Reading a nanobody interface with PRELID2

The target is human PRELI domain-containing protein 2 (PRELID2). The site is a face of beta strands and an adjoining loop, where hydrophobic and charged side chains lie together.

Target sequence: MGVSVDVHQVYKYPFEQVVASFLRKYPNPMDKNVISVKIMEEKRDESTGVIYRKRIAICQNVVPEILRKSLSTLVILCWKKVSILKVPNIQLEEESWLNPRERNMAIRSHCLTWTQYASMKEESVFRESMENPNWTEFIQRGRISITGVGFLNCVLETFASTFLRQGAQKGIRIMEMLLKEQCGAPLAE

Starting nanobody: EVQLVESGGGLVQPGGSLRLSCAASGFTFSSWNMWWVRQAPGKGLEWVSEISYTGSVTKYPDSVKGRFTISRDNAKNTLYLQMNSLRPEDTAVYYCAKETPEYSWALWAGKEPTWDERGQGTLVTVSS

In silico complex, binder last:
Amino acid sequence: MGVSVDVHQVYKYPFEQVVASFLRKYPNPMDKNVISVKIMEEKRDESTGVIYRKRIAICQNVVPEILRKSLSTLVILCWKKVSILKVPNIQLEEESWLNPRERNMAIRSHCLTWTQYASMKEESVFRESMENPNWTEFIQRGRISITGVGFLNCVLETFASTFLRQGAQKGIRIMEMLLKEQCGAPLAE
Amino acid sequence: EVQLVESGGGLVQPGGSLRLSCAASGFTFSSWNMWWVRQAPGKGLEWVSEISYTGSVTKYPDSVKGRFTISRDNAKNTLYLQMNSLRPEDTAVYYCAKETPEYSWALWAGKEPTWDERGQGTLVTVSS
């Protein structure tokens, strides 16, 4: 049901530096699509030290532009016929659980926009690398399931995997730029 | 799509050895940590080995440590499990499993992982 994309990335920086860069990832001049980010809730569990945060992001909807730039005639026809894809902005909810003592962080997000027609979720973990305690593993699954547009569901889901992969790659590029700016060259083994 | 195909199972006497193989496709094999898990008759899934994405770090539960060896060949997209000194309690269907974000979330939440991205399994029977 739906499509998913799994990502595994190793940042050659310690966990604390990667998390600091992740928390500063938005707003970022390099990602103009993120219009605003607001922290809705933040709690610290004193017994474990775990920091929970909920954020709402408002992002420019780039789906219409991506669909327009597609060379696929079928994808372009889908864009022209599905008006709900043309909303100007989308809302994302992000929850994170940072455990500084165990040096891991769990993150999940989902789209609040289009919920009648689509489910868009991401689940991620940052953790100390098995290979090197000075490196950080990032593991993410993005998932899109489309149900509300009839025969176009299959076409849009096929496109959605490209969208998920491109989004993941952009996020990785932003993180690598932030880490280099803030922390210098990657740590070699 | 992720495909994992296990092979190498069979009937073996106690004290014997088997080598399992797992052919992987549909994902970048060298980017992911991998596992072997097993299911004995009437029981749930049990983790039996883990290997890091380069192959340099391996982990085992006490029940198989010293007897089982996990390895991988990233050039051939293949995972291996060498099983020595087999015992009747090692009888199970053995599955090759890819690490998923769900696994990491389950550990974070203190829940049993589902091992959703695994193959069809290969049966190992250890009996006289």
């Amino acid at each position: 049901m739906g499509v998913s994309v799994d990502v595994h990335q190793v940042y050659k920086y310690p966990f604390e530096q990667v998390v600091a860069s992740f928390l500063r990832k938005y707003p970022n001049p390099m990602d103009k699509n993120v219009i605003s980010v607001k922290i809705m809730e933040e709690k610290r569990d004193e017994s474990t030290g775990v920091i929970y945060r909920k954020r709402i992001a408002i992002c420019q909807n780039v789906v219409p532009e991506i669909l327009r730039k597609s060379l696929s005639t079928l994808v372009i026809l889908c864009w022209k016929k599905v008006s709900i894809l043309k909303v100007p902005n989308i809302q994302l909810e992000e929850e994170s659980w940072l455990n500084p003592r165990e040096r891991n962080m769990a993150i999940r997000s989902h789209c609040l926009t289009w919920t009648q027609y689509a489910s868009m979720k991401e689940e991620s973990v940052f953790r100390e690398s098995m290979e090197n305690p000075n490196w950080t593993e990032f593991i993410q699954r993005g998932r899109i399931s489309i149900t509300g547009v009839g025969f176009l569901n299959c076409v849009l889901e096929t496109f959605a995997s490209t969208f998920l992969r491109q989004g993941a790659q952009k996020g990785i590029r932003i993180m690598e730029m932030l880490l280099k700016e803030q922390c210098g060259a990657p740590l070699a083994e | 799509e992720v495909q994992l195909v296990e092979s190498g199972g069979g009937l073996v006497q106690p004290g014997g050895s088997l080598r399992l193989s797992c052919a992987a496709s549909g994902f970048t094999f060298s980017s992911w940590n991998m596992w072997w898990v097993r299911q004995a008759p009437g029981k749930g899934l049990e983790w039996v080995s883990e290997i890091s994405y380069t192959g340099s770090v391996t982990k085992y539960p006490d029940s198989v440590k010293g007897r089982f060896t996990i390895s991988r060949d990233n050039a051939k997209n293949t995972l291996y499990l060498q099983m020595n000194s087999l015992r009747p309690e090692d009888t199970a269907v053995y599955y090759c499993a890819k690490e998923t974000p769900e696994y990491s979330w389950a550990l974070w939440a203190g829940k049993e992982p589902t091992w959703d991205e695994r193959g069809q399994g290969t049966l190992v029977t250890v009996s006289s």

Nothing here is measured: both the structures and the outcomes come from a predictive model. Residues are numbered sequentially along each chain, not by an antibody scheme. Each trial modifies the baseline, the best design so far, and is compared with it.

1. Is Trp32 to Ser, together with Thr54 to Asn, favourable or unfavourable for binding? Unfavourable, the model predicts. In the baseline, Trp32 of CDR1 lies against the target's Asp6, Val7, His8 and Ile139, while Thr54 of CDR2 hydrogen-bonds to target Glu131. The variant cannot be placed reliably, so its contacts are unknown. Losing the broad indole ring could be costly, but either substitution may be responsible, and neither is kept.

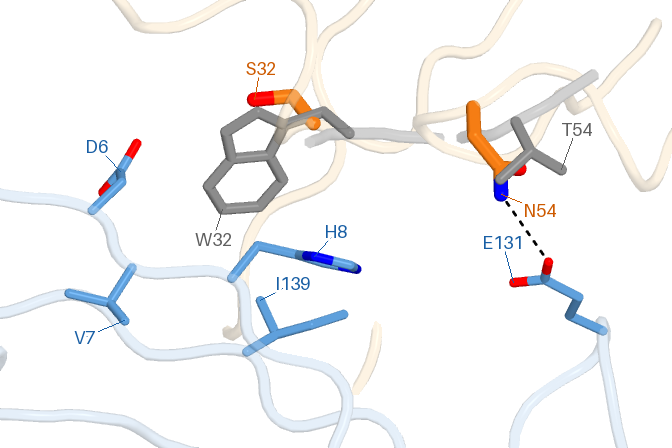
Trp32 to Ser and Thr54 to Asn near target His8, Glu131 and Ile139, with old side chains gray, new ones orange and target residues blue. Throughout, dashed lines are the polar contacts of just the one model drawn; a bond that most other predictions lack is treated as absent in the text.

2. What does Trp105 to Phe do to the binder's affinity? Nothing meaningful; predicted affinity holds steady. This CDR3 tryptophan touches the target's Trp97, Ala106, Ile107, Arg108 and Glu123. Phenylalanine lets go of Ile107 and Glu123 but keeps the rest, suggesting that a smaller aromatic ring can do the essential packing. The baseline stays.

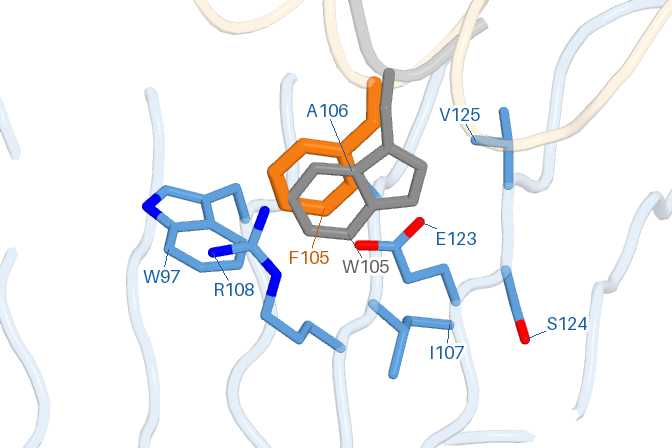
Trp105 to Phe among target Trp97, Ala106, Arg108 and Glu123.

3. What is the binding outcome of pairing Thr54 to Ser with Trp105 to Phe? A predicted improvement. Ser54 keeps both the backbone and side-chain hydrogen bonds to target Glu131 while shedding threonine's packing against it, and Phe105 now reaches all of the tryptophan's partners. Since Phe105 alone is neutral, the comparison points to the serine, at least in this pairing; perhaps the hydroxyl fits more easily without a neighbouring methyl. Both substitutions enter the baseline.

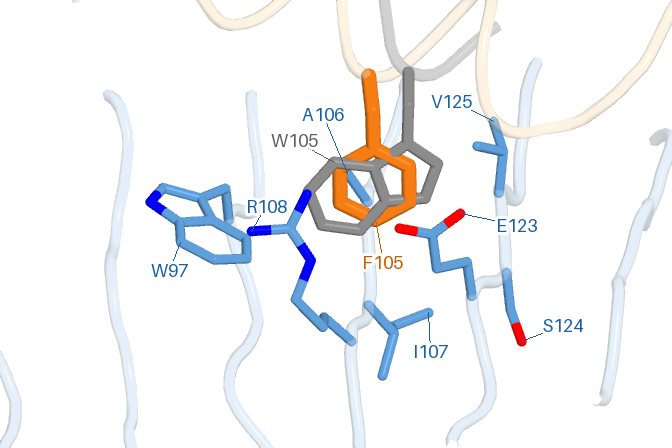
Trp105 to Phe beside target Trp97, Ile107, Arg108 and Glu123.

4. What is your verdict on Ser54 to Asn: a help, a hindrance or neither? A large hindrance to predicted binding. Serine hydrogen-bonds to target Glu131, whereas with asparagine the model finds no trustworthy arrangement of the complex, as in the first trial. The longer amide probably cannot fit where a compact hydroxyl does. Ser54 stays.

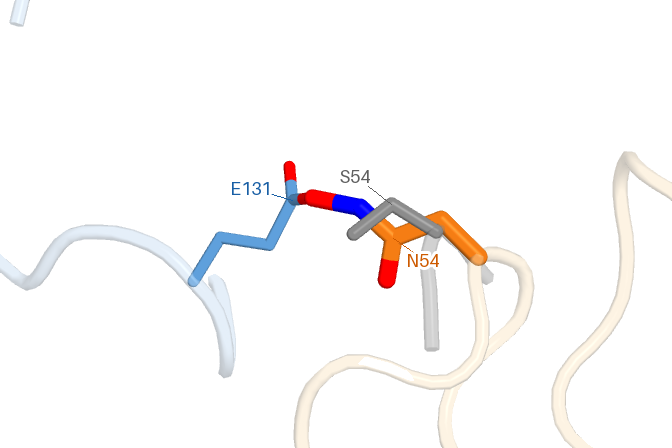
Ser54 to Asn next to target Glu131.

5. Are Glu50 to Met and Ser52 to Phe likely to make the binder stickier? No, it is predicted to be less sticky. Both original CDR2 residues touch target Met130, and Ser52 also hydrogen-bonds to target Glu131. Met50 finds no lasting partner, while Phe52 touches both target residues but has no hydroxyl to offer. The binder shifts, and its Ser54 backbone loses the bond to Glu131. The ring may crowd this loop, though the substitutions are not tested separately. Both are dropped.

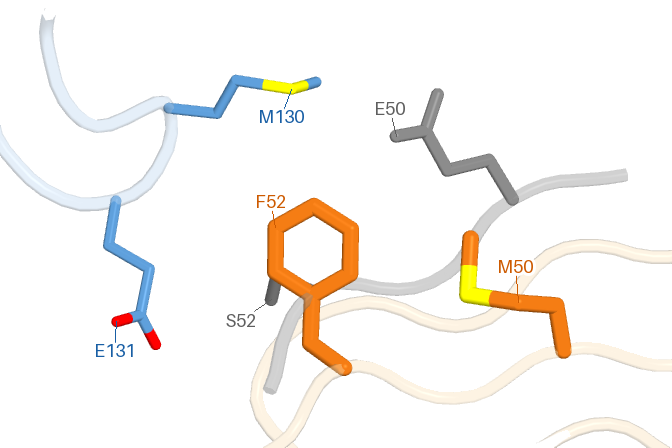
Glu50 to Met and Ser52 to Phe by target Met130 and Glu131.

6. Is Glu102 to Trp, with Ser104 to Ile, bad news for binding? No, the prediction is neutral. In CDR3, Glu102 forms salt bridges with target Arg141 and Arg143. Tryptophan trades these for packing against target Arg108 and a hydrogen bond to target Glu123, previously a like-charged neighbour. Ile104 touches target Val125 just as serine does. Gains and losses plausibly cancel, and the baseline stands.

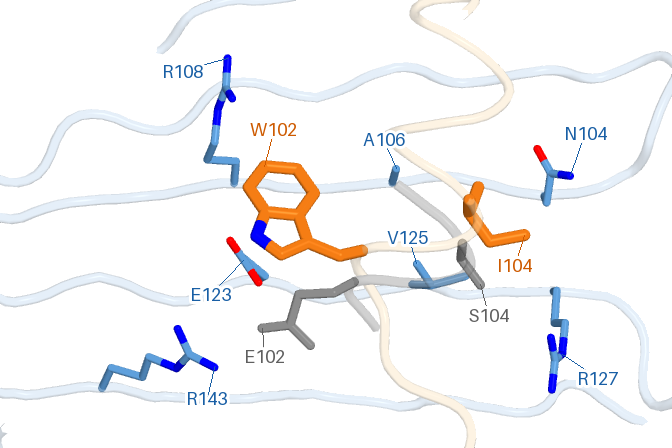
Glu102 to Trp and Ser104 to Ile near target Arg108, Glu123, Val125 and Arg143.

7. Is Pro101 to His favourable or unfavourable for binding? Strongly unfavourable, by prediction. This CDR3 proline nestles against the target's Glu123, Ile139, Gln140 and Arg141, and the histidine variant yields no dependable complex to inspect. Proline is compact and restricts the backbone, so replacing it may spoil both the fit and the loop's shape. Pro101 remains.

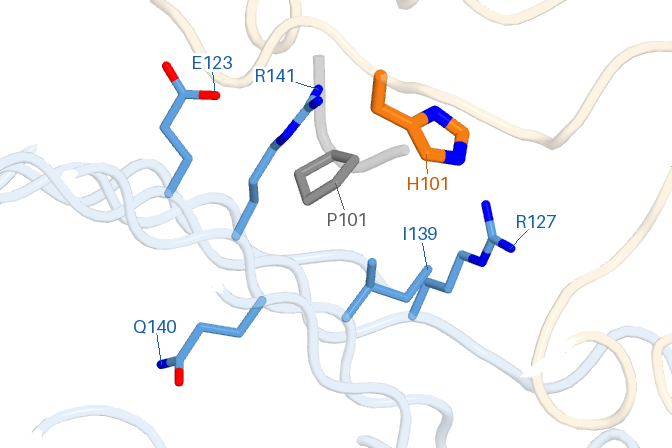
Pro101 to His among target Glu123, Ile139, Gln140 and Arg141.

8. What do Ser104 to Trp and Trp108 to Tyr do to affinity? They raise it, in the model. Binder Trp104 keeps serine's contact with target Val125 and extends to target Arg127. Binder Tyr108 holds the target's Asn104 and Ala106 but gives up its Val50 and Trp97. An indole can lie well along an arginine, which may explain the gain, although the credit belongs to the pair. Both are carried forward.

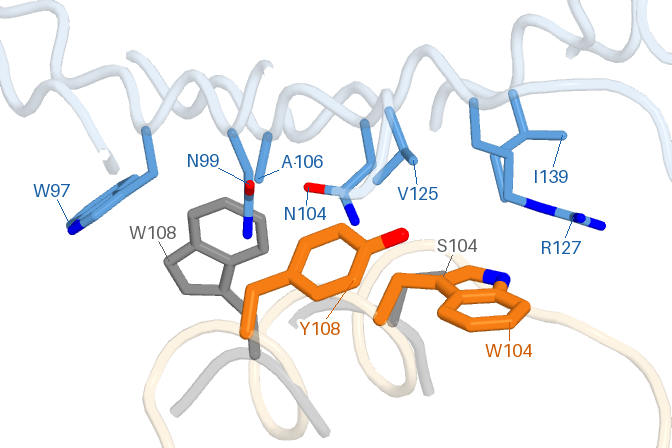
Ser104 to Trp and Trp108 to Tyr near target Asn104, Ala106, Val125 and Arg127.

9. What is the binding outcome of Glu102 to Asp with Tyr108 to Ser? A computed reduction. Asp102 preserves the salt bridges to target Arg141 and Arg143. Binder Ser108 touches target Trp97 but loses tyrosine's packing against the target's Asn104 and Ala106. The missing ring seems the likelier cause, though the shorter acid may contribute. Neither is adopted.

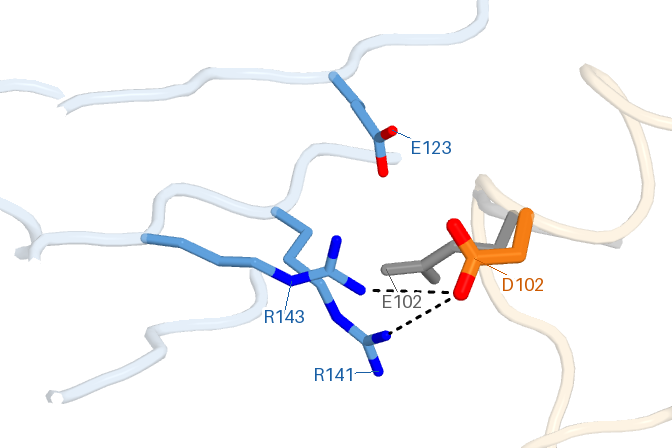
Glu102 to Asp beside target Glu123, Arg141 and Arg143.

10. Would you call Ser52 to Asn with Ala109 to Lys a help, a hindrance or neither? Neither, really, for predicted binding. Asn52 still touches target Met130 but loses serine's hydrogen bond to target Glu131. In CDR3, where Ala109 has no steady partner, lysine puts a positive charge near target Arg108. Both look costly, so the contacts do not readily explain the result, though new hydrogen bonding from binder Thr28 to target Asp6 may compensate. The baseline is unchanged.

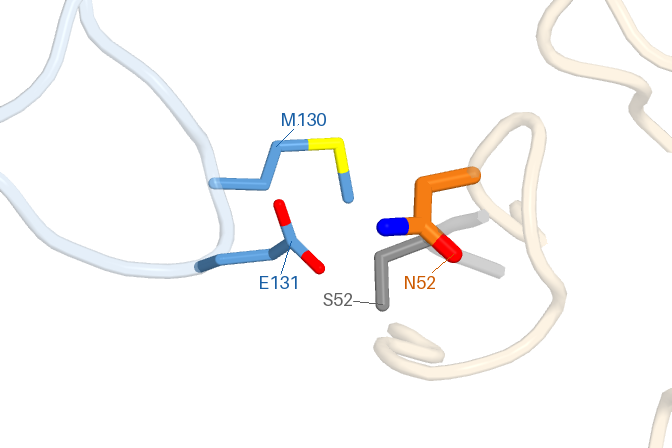
Ser52 to Asn by target Met130 and Glu131.

11. Are Val57 to Ser and Ala109 to Glu likely to make the binder stickier? Yes, it is expected to be stickier. Val57 of CDR2 rests against target Met130 and Glu131; serine keeps the Met130 contact and adds a hydrogen bond to that residue's backbone. Glu109 forms a salt bridge with target Arg108, which alanine cannot do, and binder Glu50 gains one with target Arg127. Any of these polar pairings could contribute. Both substitutions join the baseline.

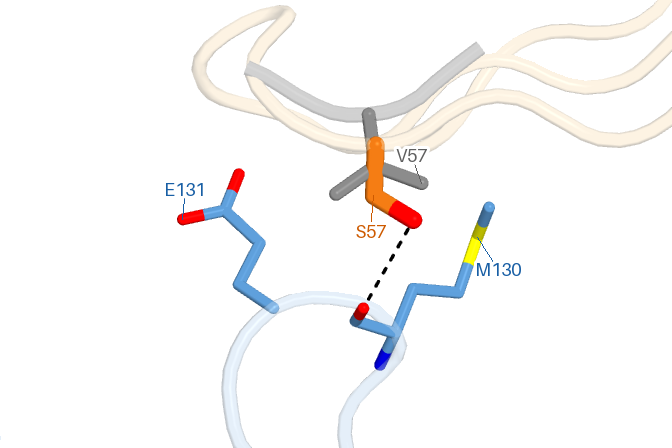
Val57 to Ser next to target Met130 and Glu131.

12. Is Asn33 to Lys, with Glu50 to Asp, bad news for binding? No, the modelled news is neutral. In CDR1, Lys33 exchanges asparagine's hydrogen bond to target Glu137 for contact with target Met130. The shorter Asp50 loses the salt bridge to target Arg127 and only grazes Met130. The contacts leave unclear why these losses cost so little. The baseline holds.

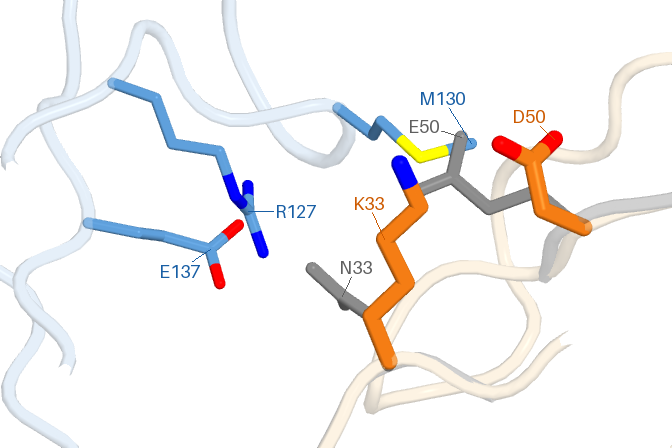
Asn33 to Lys and Glu50 to Asp near target Arg127, Met130 and Glu137.

13. Are Ser56 to Arg and Phe105 to His favourable or unfavourable for binding? Unfavourable, in the prediction. In CDR2, Arg56 merely leans on target Glu131, where serine makes a hydrogen bond. His105 gains hydrogen bonds to the backbone of target Ile107 and Ser124 but loses phenylalanine's contact with target Trp97. The new bonds may not repay the cost of burying a more polar ring, though the arginine could equally be responsible. Both are set aside.

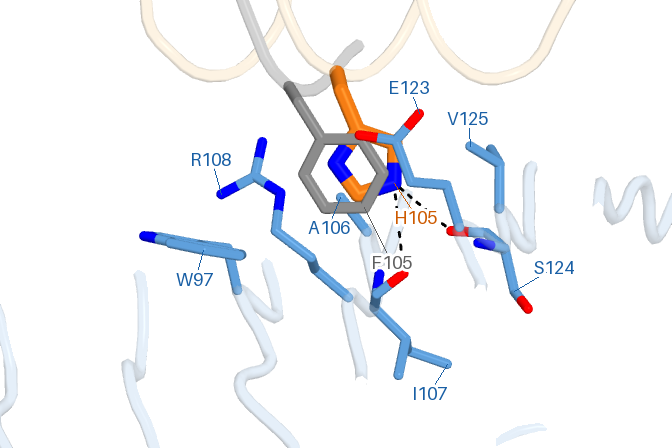
Phe105 to His among target Trp97, Ile107, Arg108 and Ser124.

14. What do Asn33 to Ala and Tyr53 to Val do to affinity? They lower it, according to the model. Ala33 cannot make asparagine's hydrogen bond to target Glu137. Tyr53 of CDR2 spans the target's His8, Val10, Glu131 and Glu137, whereas valine reaches only Glu131, adding a backbone hydrogen bond there. Since trial 12 tolerates losing the Asn33 bond, suspicion falls on the lost ring, without proof. The baseline is retained.

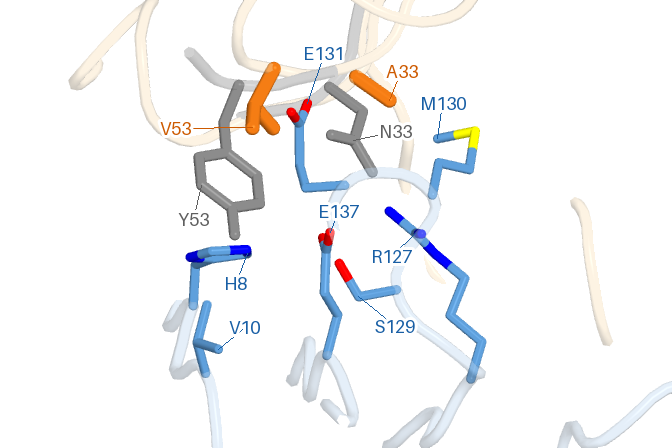
Asn33 to Ala and Tyr53 to Val near target His8, Val10, Glu131 and Glu137.

The best design is that of trial 11, predicted to bind far better than the start. It carries Thr54 to Ser, Val57 to Ser, Ser104 to Trp, Trp105 to Phe, Trp108 to Tyr and Ala109 to Glu.

Final sequence: EVQLVESGGGLVQPGGSLRLSCAASGFTFSSWNMWWVRQAPGKGLEWVSEISYSGSSTKYPDSVKGRFTISRDNAKNTLYLQMNSLRPEDTAVYYCAKETPEYWFALYEGKEPTWDERGQGTLVTVSS

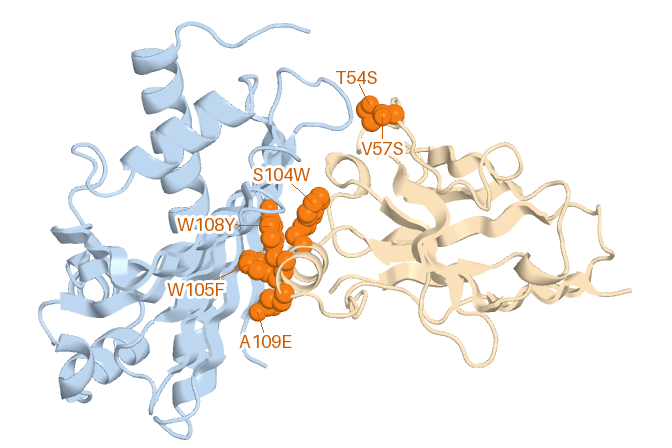
The whole final complex, with the target pale blue, the binder pale orange and side chains that differ from the start as orange spheres.

So what does PRELID2 want from a binder? At the target's Met130 and Glu131 loop, the predictions favour small hydroxyl side chains, with serines at binder positions 52, 54, 56 and 57. Across the strands they favour the binder's aromatic Trp32, Tyr53, Trp104, Phe105 and Tyr108, along with a compact Pro101. Binder acids at 50, 99, 109, 116 and 117 complement the target's Arg108, Arg127 and Arg141, although not every salt bridge appears essential.

The clearest things to avoid in the binder are asparagine at 54 and histidine at 101. Paired substitutions also argue, less directly, against bulky residues at 52 and 56, histidine at 105, and removing the rings at 32, 53 and 108.